The target was a HAD-IIB family hydrolase from Lactobacillales.

Target sequence: MKDIKLIAIDIDGTLLNSERKLTPGVISTIKQASAAGKKVVICTGRPLAGAREYLKPLGLDGQDDQYIISFGGVLVETTTGYGLIEETLSYDDYIKIEAIARKANLHFHASSDDCVYTANRNIGKYTVHESVLCSVGIKYRTQEEMADKKIYKCMYVDDPEILSNAMAKYQADFEQLAKEYMLVKSTSFYAMRTNS

Starting nanobody binder, numbered sequentially along the chain: QVQLQESGGGLVQAGGSLRLSCAASRSILSIVLMNWYRQPPGMQRELVATIYRDGKIKYADSVKGRFTISRDRARNTVYLQMNSLKPEDTGVYYCNAVLFSRAALNLYPYWGQGTQVTVSS

Predicted starting complex, target first:
């Protein structure tokens, strides 16, 4: 019996070369694997919308029997956008996380599969960067308007010094977040997803 | 890691019916999706029907209106009801389950052993 293998490939760490481009060799290899009956699955921190530019040349986009692992594993979906596994942050999670951003005076946004939500009236450049990277729009919503939204990721974003100072000043809050959520952090962002 | 056990195959006359079962060794709520495939004699394996974790269903065009996929969550079993069978439906029918590991960030397919369906004219 021929085994159908699912091969997960990370966009930034494996799929793209040092110039962040798909090479003809990678495209050819993945197309050959698909023709041999293997299922190549892209894994990314992005939503599907931000991965489509790579899925299309690979021949993987827009198919009900092709899959993508989005938002670092909290969303598994077909490349047509049908969610197979969805591990969202609850409204109570969102409220708790957003409240710390207001206390610490940090820019904040929450990501769905098709947009970035923010309650910030002054939209920060790192939220704009996220919107561009993920190929989704930005929607202003009040905290209360978020009650019925599917949220896969929440992010504190700011200049490195501002973020670092806020994390030091509110260390207990950030330590508690690290216990409750799956987090990824860098000098300019602190991102949270459900631990489940 | 899931074990799949198919049953319900056999010989049937054209126009007849069979019901295939696929018992899973773990909760089907932990499985992303389950498929029925078939392999006609001397041909490649082809997808017949899919049921997703949330209950959404898809069929191959060749079986729409004749085949029905369903599940019993209590028995961790997926069924394929095959009606109005044709000689072209002859083949080995395989159950397939796809699992997700968040720790590995990967999808894993598992296969049953297959059950023979033979439709005589």
């Amino acid at each position: 019996m021929k085994d159908i293998k699912l091969i997960a490939i990370d966009i930034d760490g494996t799929l793209l070369n040092s110039e962040r481009k798909l090479t003809p060799g990678v495209i050819s290899t993945i197309k050959q694997a698909s023709a041999a009956g293997k299922k190549v699955v892209i894994c990314t921190g992005r939503p599907l919308a931000g991965a489509r530019e790579y899925l299309k040349p690979l021949g993987l986009d827009g198919q009900d029997d092709q899959y993508i692992i989005s938002f670092g594993g909290v969303l598994v979906e077909t490349t047509t956008g049908y969610g197979l596994i969805e591990e969202t942050l609850s409204y109570d999670d969102y409220i708790k996380i957003e409240a710390i951003a207001r206390k610490a005076n940090l820019h904040f946004h929450a990501s769905s599969d098709d947009c970035v939500y923010t309650a910030n009236r002054n939209i920060g450049k790192y939220t704009v960067h996220e919107s561009v990277l993920c190929s989704v729009g930005i929607k202003y919503r009040t905290q209360e308007e978020m009650a019925d939204k599917k949220i896969y990721k929440c992010m504190y974003v700011d200049d490195p010094e501002i973020l670092s100072n806020a994390m030091a000043k509110y260390q207990a809050d950030f330590e508690q977040l690290a216990k409750e959520y799956m987090l990824v952090k860098s000098t300019s962002f602190y991102a949270m997803r459900t631990n489940s | 890691q899931v074990q799949l056990q198919e049953s319900g195959g056999g010989l049937v006359q054209a126009g007849g019916s069979l019901r295939l079962s696929c018992a899973a060794s773990r909760s089907i709520l932990s499985i992303v999706l389950m498929n029925w495939y078939r392999q006609p004699p001397g041909m490649q394996r082809e997808l017949v029907a899919t049921i997703y974790r949330d209950g959404k269903i898809k069929y191959a065009d060749s079986v729409k209106g004749r085949f029905t996929i369903s599940r019993d969550r209590a028995r961790n079993t997926v069924y394929l009801q095959m009606n109005s069978l044709k000689p072209e439906d002859t083949g080995v029918y395989y159950c397939n389950a796809v699992l997700f590991s968040r720790a590995a960030l990967n999808l894993y397919p598992y296969w049953g052993q297959g059950t023979q369906v033979t439709v005589s004219s």

All structures and effects described here were predicted by computation, not measured.

## Variant 1

The variant with L to V at position 33, K to M at 56, K to T at 58 and R to Y at 102 showed a large predicted loss in affinity against the starting binder, the first baseline. Binder L33 had touched target Y67, and binder K56 target Y82. Binder K58 had formed a salt bridge with target D64, while binder R102 hydrogen-bonded to the target backbone at T194 and S196. No reliable pose emerged, leaving the cause unresolved.

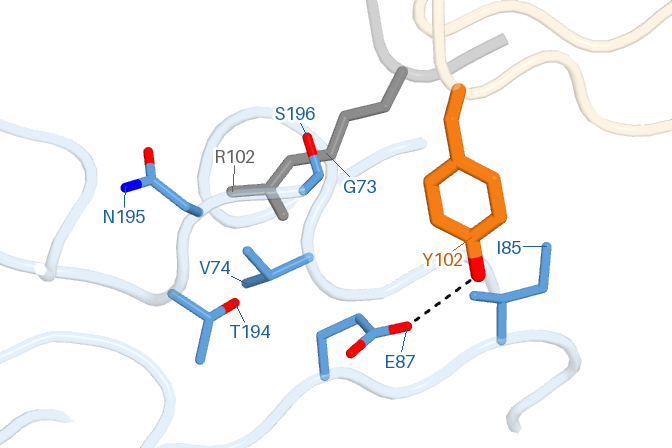
R to Y at position 102 near target G73, T194 and S196, with the old side chain gray, the new one orange and target residues blue. Each close-up shows one of several predicted models, with close polar atoms joined by dashes; the text follows the consensus of the predictions, so the two can differ.

## Variant 2

Combining V to A at position 32, L to I at 33, K to Q at 58 and L to N at 105 gave much poorer predicted binding. The complex could not be modelled confidently. Binder V32 had rested on target L84 and I85, and binder L105 on target C43, so smaller or polar replacements may have weakened this packing. Glutamine also lacked the charge to pair with target D64.

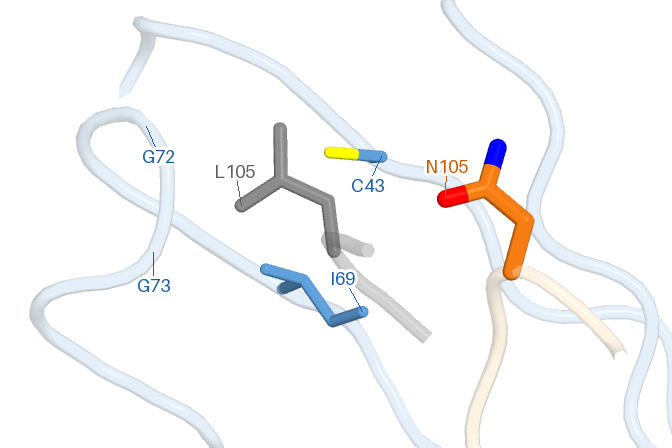
L to N at position 105, overlaid on the earlier pose near target C43 and I69.

## Variant 3

The substitutions V to M at position 32, L to I at 33, V to I at 98 and P to G at 109 enhanced predicted affinity, and this variant became the baseline. Binder M32 kept target L84 and I85 and also reached V76. Binder I33 added target L84 to its contact with Y67, and binder I98 now met Y67 too. Fuller coverage of these hydrophobic strand residues probably outweighed the contact with target L6 that G109 gave up, although no substitution was isolated.

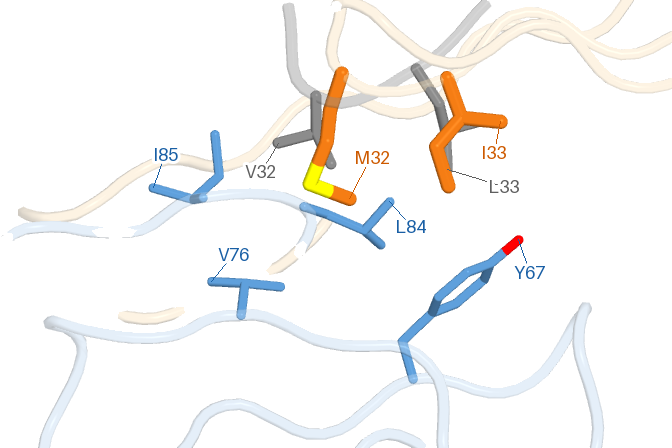
V to M at position 32 and L to I at 33, with target Y67, V76, L84 and I85.

## Variant 4

R to D at position 53 with L to F at 107 appeared to hurt binding severely in the model, leaving no dependable pose. Binder R53 had only grazed target L84 and I85, whereas binder L107 had lain against target V41 and Y67. A rigid ring may have crowded that site, or the charge reversal may have been costly.

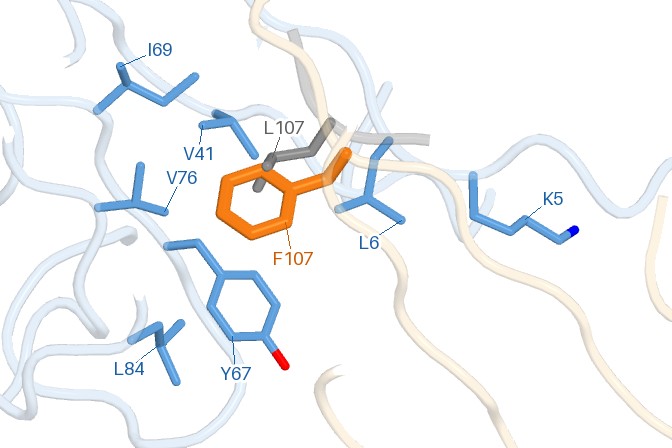
L to F at position 107, with target V41, Y67 and I69.

## Variant 5

After D to I at position 54, L to I at 105, Y to P at 108 and Y to K at 110, predicted binding was far worse than the baseline's. The pose was uncertain. Isoleucine could not reproduce the hydrogen bond from binder D54 to target Y82. Both replaced tyrosines had made little target contact, but proline may have distorted CDR3.

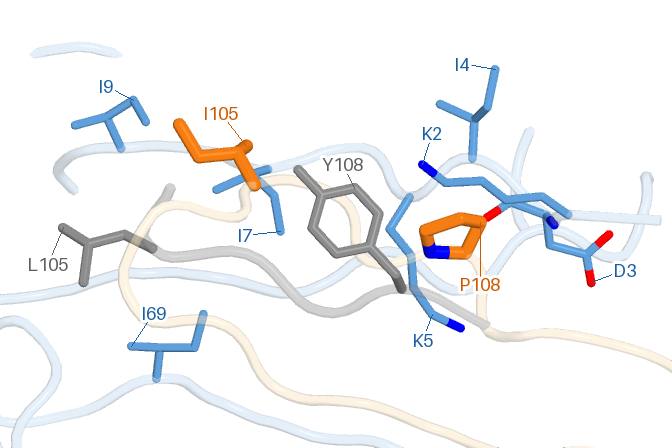
L to I at position 105 and Y to P at 108, overlaid on the earlier pose near target K5, I7 and I69.

## Variant 6

F to E at position 100 with L to Y at 107 produced a large computed loss in affinity and no credible pose. Binder F100 had covered target I69, G73, V76 and I85. Burying a carboxylate on that nonpolar surface would be expensive, and tyrosine brought bulk and a hydroxyl to the neighbouring leucine site.

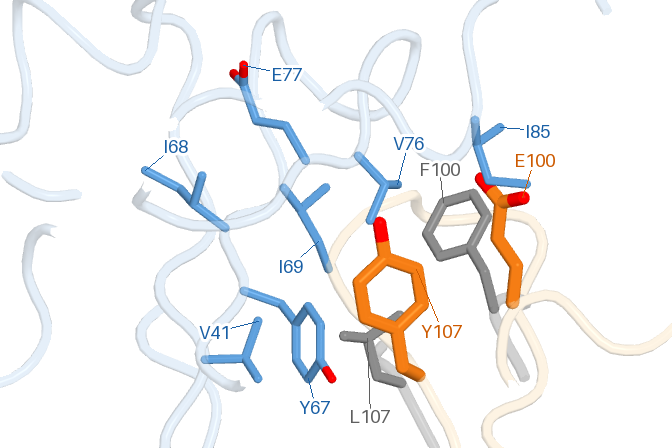
L to Y at position 107 and F to E at 100, overlaid on the earlier pose near target V41, Y67, V76 and I85.

## Variant 7

The variant carrying M to F at position 32 and R to Y at 102 showed much poorer predicted binding and could not be placed reliably. In this baseline, binder R102 had hydrogen-bonded to the backbone of target G73 and paired with target E87. Tyrosine could not supply that salt bridge, and phenylalanine may have fitted less readily than flexible methionine.

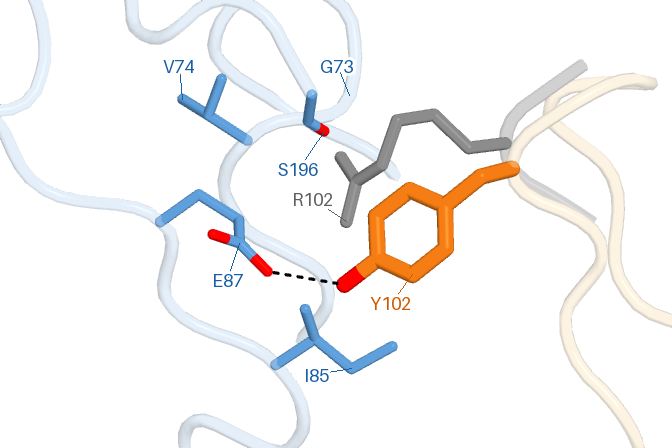
R to Y at position 102, with target G73, E87 and S196.

## Variant 8

N to M at position 106 with G to P at 109 enhanced predicted affinity, and both were carried into a new baseline. Binder N106 had merely brushed target I7 and I69, whereas M106 settled against target A8. The restored proline regained target L6 and may have stiffened CDR3. Binder R102 also exchanged its hydrogen bond to the target G73 backbone for one to T194. Either substitution could have supplied the gain.

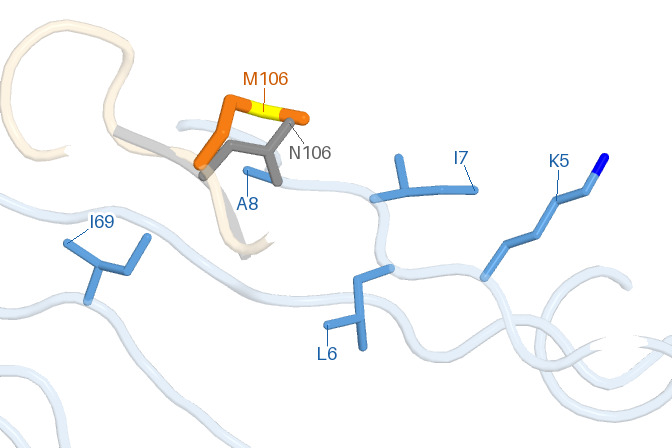
N to M at position 106, with target I7, A8 and I69.

## Variant 9

M to N at position 32 with A to E at 104 seemed to hurt modelled binding badly. Binder N32 retained target I85 but lost V76 and L84, as might be expected of a shorter, polar side chain. The hydrogen bond from binder D54 to target Y82 also disappeared. Position 104 made no stable contact before or after, so its role was unclear.

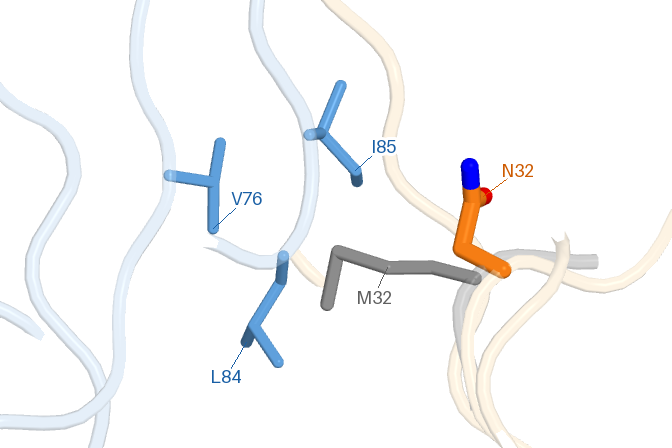
M to N at position 32, with target V76, L84 and I85.

## Variant 10

After M to S at position 32, I to L at 33, R to K at 102 and L to I at 107, predicted binding fell far below the baseline. Binder S32 scarcely reached target I85. Binder K102 paired with target E87 but lost G73 and the backbone bond to T194. Binder L33 and I107 both broadened their contacts, which apparently did not compensate.

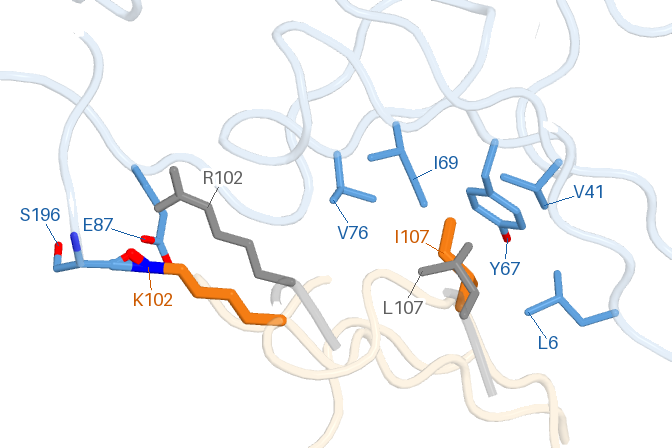
R to K at position 102 and L to I at 107, with target V41, Y67, E87 and S196.

## Variant 11

The variant with L to I at position 107 and P to T at 109 showed a predicted loss in affinity. Binder I107 kept target L6, V41 and Y67 and added I69. Binder T109, however, moved from target L6 to I4, and binder W111 lost its contact with I4. Removing proline may have unsettled this end of the loop, though isoleucine could have contributed.

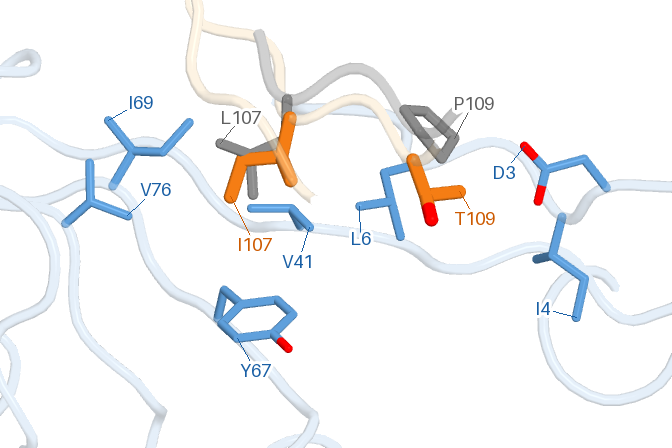
L to I at position 107 and P to T at 109, with target I4, L6, Y67 and I69.

## Variant 12

Combining M to S at position 32, Y to F at 52, R to K at 102 and L to I at 107 gave much poorer predicted binding. Binder F52 added target T78 to Y82 and L84, and binder I107 kept leucine's partners. But binder S32 made no lasting contact, K102 traded backbone hydrogen bonds for a salt bridge with target E87, and F100 lost target I69 and G73. The new ion pair seemed a poor exchange.

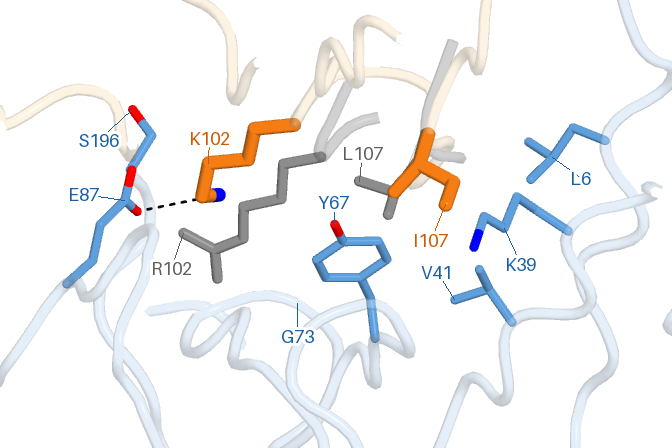
R to K at position 102 and L to I at 107, with target L6, Y67, E87 and S196.

## Variant 13

Y to F at position 52 with L to D at 107 sharply reduced predicted affinity, and no trustworthy pose remained. Phenylalanine had preserved the contacts at position 52 in variant 12. Aspartate was therefore the likelier cause, since it would put a charge among target L6, V41 and Y67.

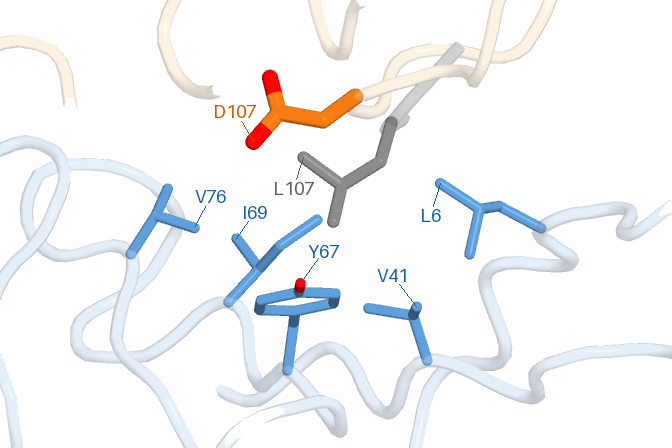
L to D at position 107, overlaid on the earlier pose near target L6, V41 and Y67.

## Variant 14

M to N at position 32 with I to A at 33 appeared to weaken modelled binding. Binder N32 again held only target I85, while binder A33 lost target Y67 and just skimmed L84. Both side chains were probably too short to cover the hydrophobic strands.

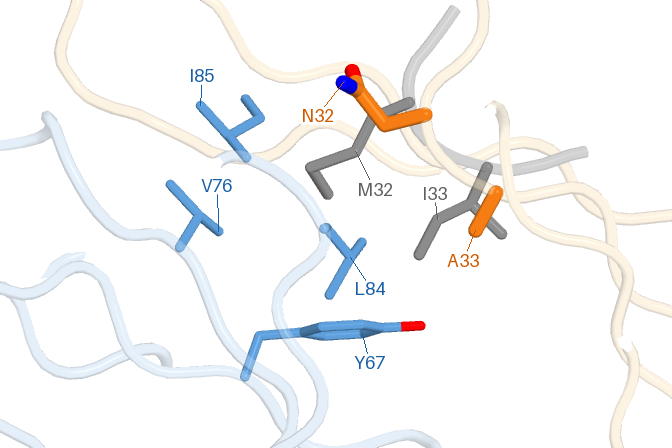
M to N at position 32 and I to A at 33, with target Y67, V76, L84 and I85.

## Variant 15

After F to L at position 100, R to E at 102, M to K at 106 and L to I at 107, predicted binding was far worse than the baseline's. With no reliable pose, the causes could only be inferred. Leucine offered less surface than binder F100, glutamate could not donate arginine's hydrogen bonds, and lysine placed a charge where methionine had met target A8.

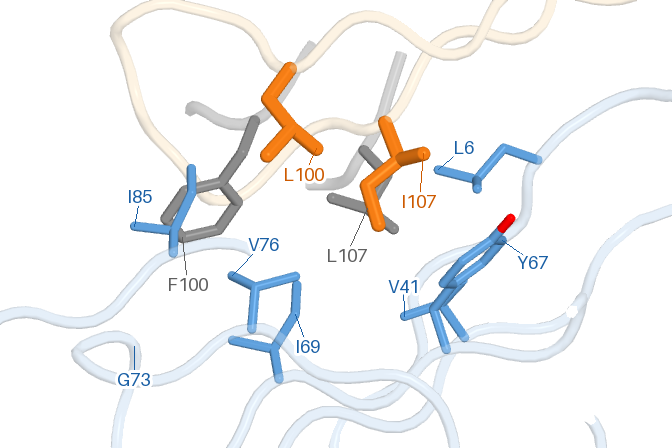
L to I at position 107 and F to L at 100, with target Y67, I69, V76 and I85.

## Variant 16

The variant with Y to S at position 52, R to Y at 102, L to F at 107 and P to T at 109 suffered a large predicted loss in affinity. The binder shifted, and its F107 and T109 formed backbone hydrogen bonds with target K5 and D3, respectively. Binder F107 left target L6 and Y67, S52 lost target Y82, and Y102 hardly reached target G73. The new bonds apparently could not replace the original fit.

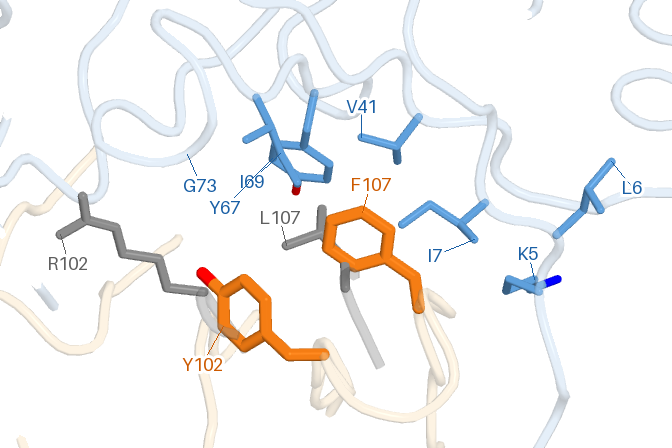
L to F at position 107 and R to Y at 102, with target K5, I7, V41 and G73.

## Variant 17

M to N at position 32 with L to D at 99 gave much poorer predicted binding. Binder N32 once more lost target V76 and L84. Position 99 had no persistent contact in either form, yet neighbouring binder F100 and R102 both stopped packing against target G73, suggesting an indirect effect on the loop.

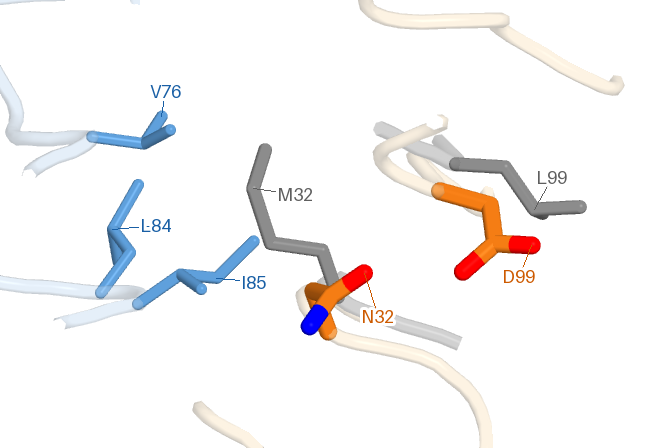
M to N at position 32 and L to D at 99, with target V76, L84 and I85.

## Variant 18

R to E at position 102 with L to M at 105 greatly reduced predicted affinity, and the pose was unresolved. Glutamate removed the donors that had bonded to target T194 and S196 and may have been repelled by target E87. The effect of replacing binder L105, which had touched target C43, could not be separated.

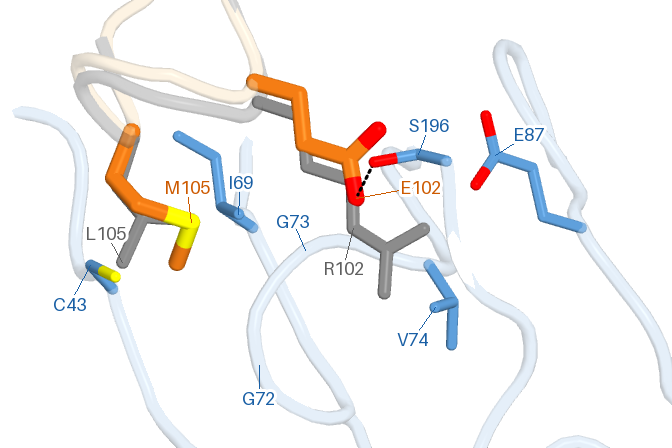
R to E at position 102 and L to M at 105, with target C43, E87 and S196.

## The final design and the target's preferences

The best design was variant 8: QVQLQESGGGLVQAGGSLRLSCAASRSILSIMIMNWYRQPPGMQRELVATIYRDGKIKYADSVKGRFTISRDRARNTVYLQMNSLKPEDTGVYYCNAILFSRAALMLYPYWGQGTQVTVSS

It carried V to M at position 32, L to I at 33, V to I at 98 and N to M at 106. Its predicted binding was far better than that of the starting binder, with moderate confidence in the interface.

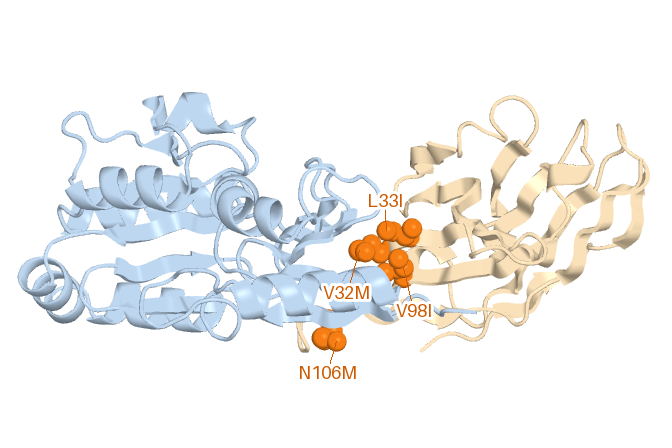
The final complex, with the target pale blue, the binder pale orange and side chains that differ from the start as orange spheres.

The predictions favored hydrophobic coverage of the target's strands. Binder M32 and F100 covered the patch around target V76 and I85, while binder I33 and I98 met target Y67. Binder L107 and P109 shared target L6, and binder L105 and M106 met target C43 and A8, respectively. Around this core, the favored design kept binder R102 against the target backbone, binder Y52, D54 and K56 around target Y82, and binder K58 paired with target D64.

The predictions disfavored small or polar residues at binder position 32, aromatic or acidic residues at 107, added acids in CDR3, and every tested replacement of F100 or R102. Because substitutions always came in groups, these preferences remained inferences about the individual positions.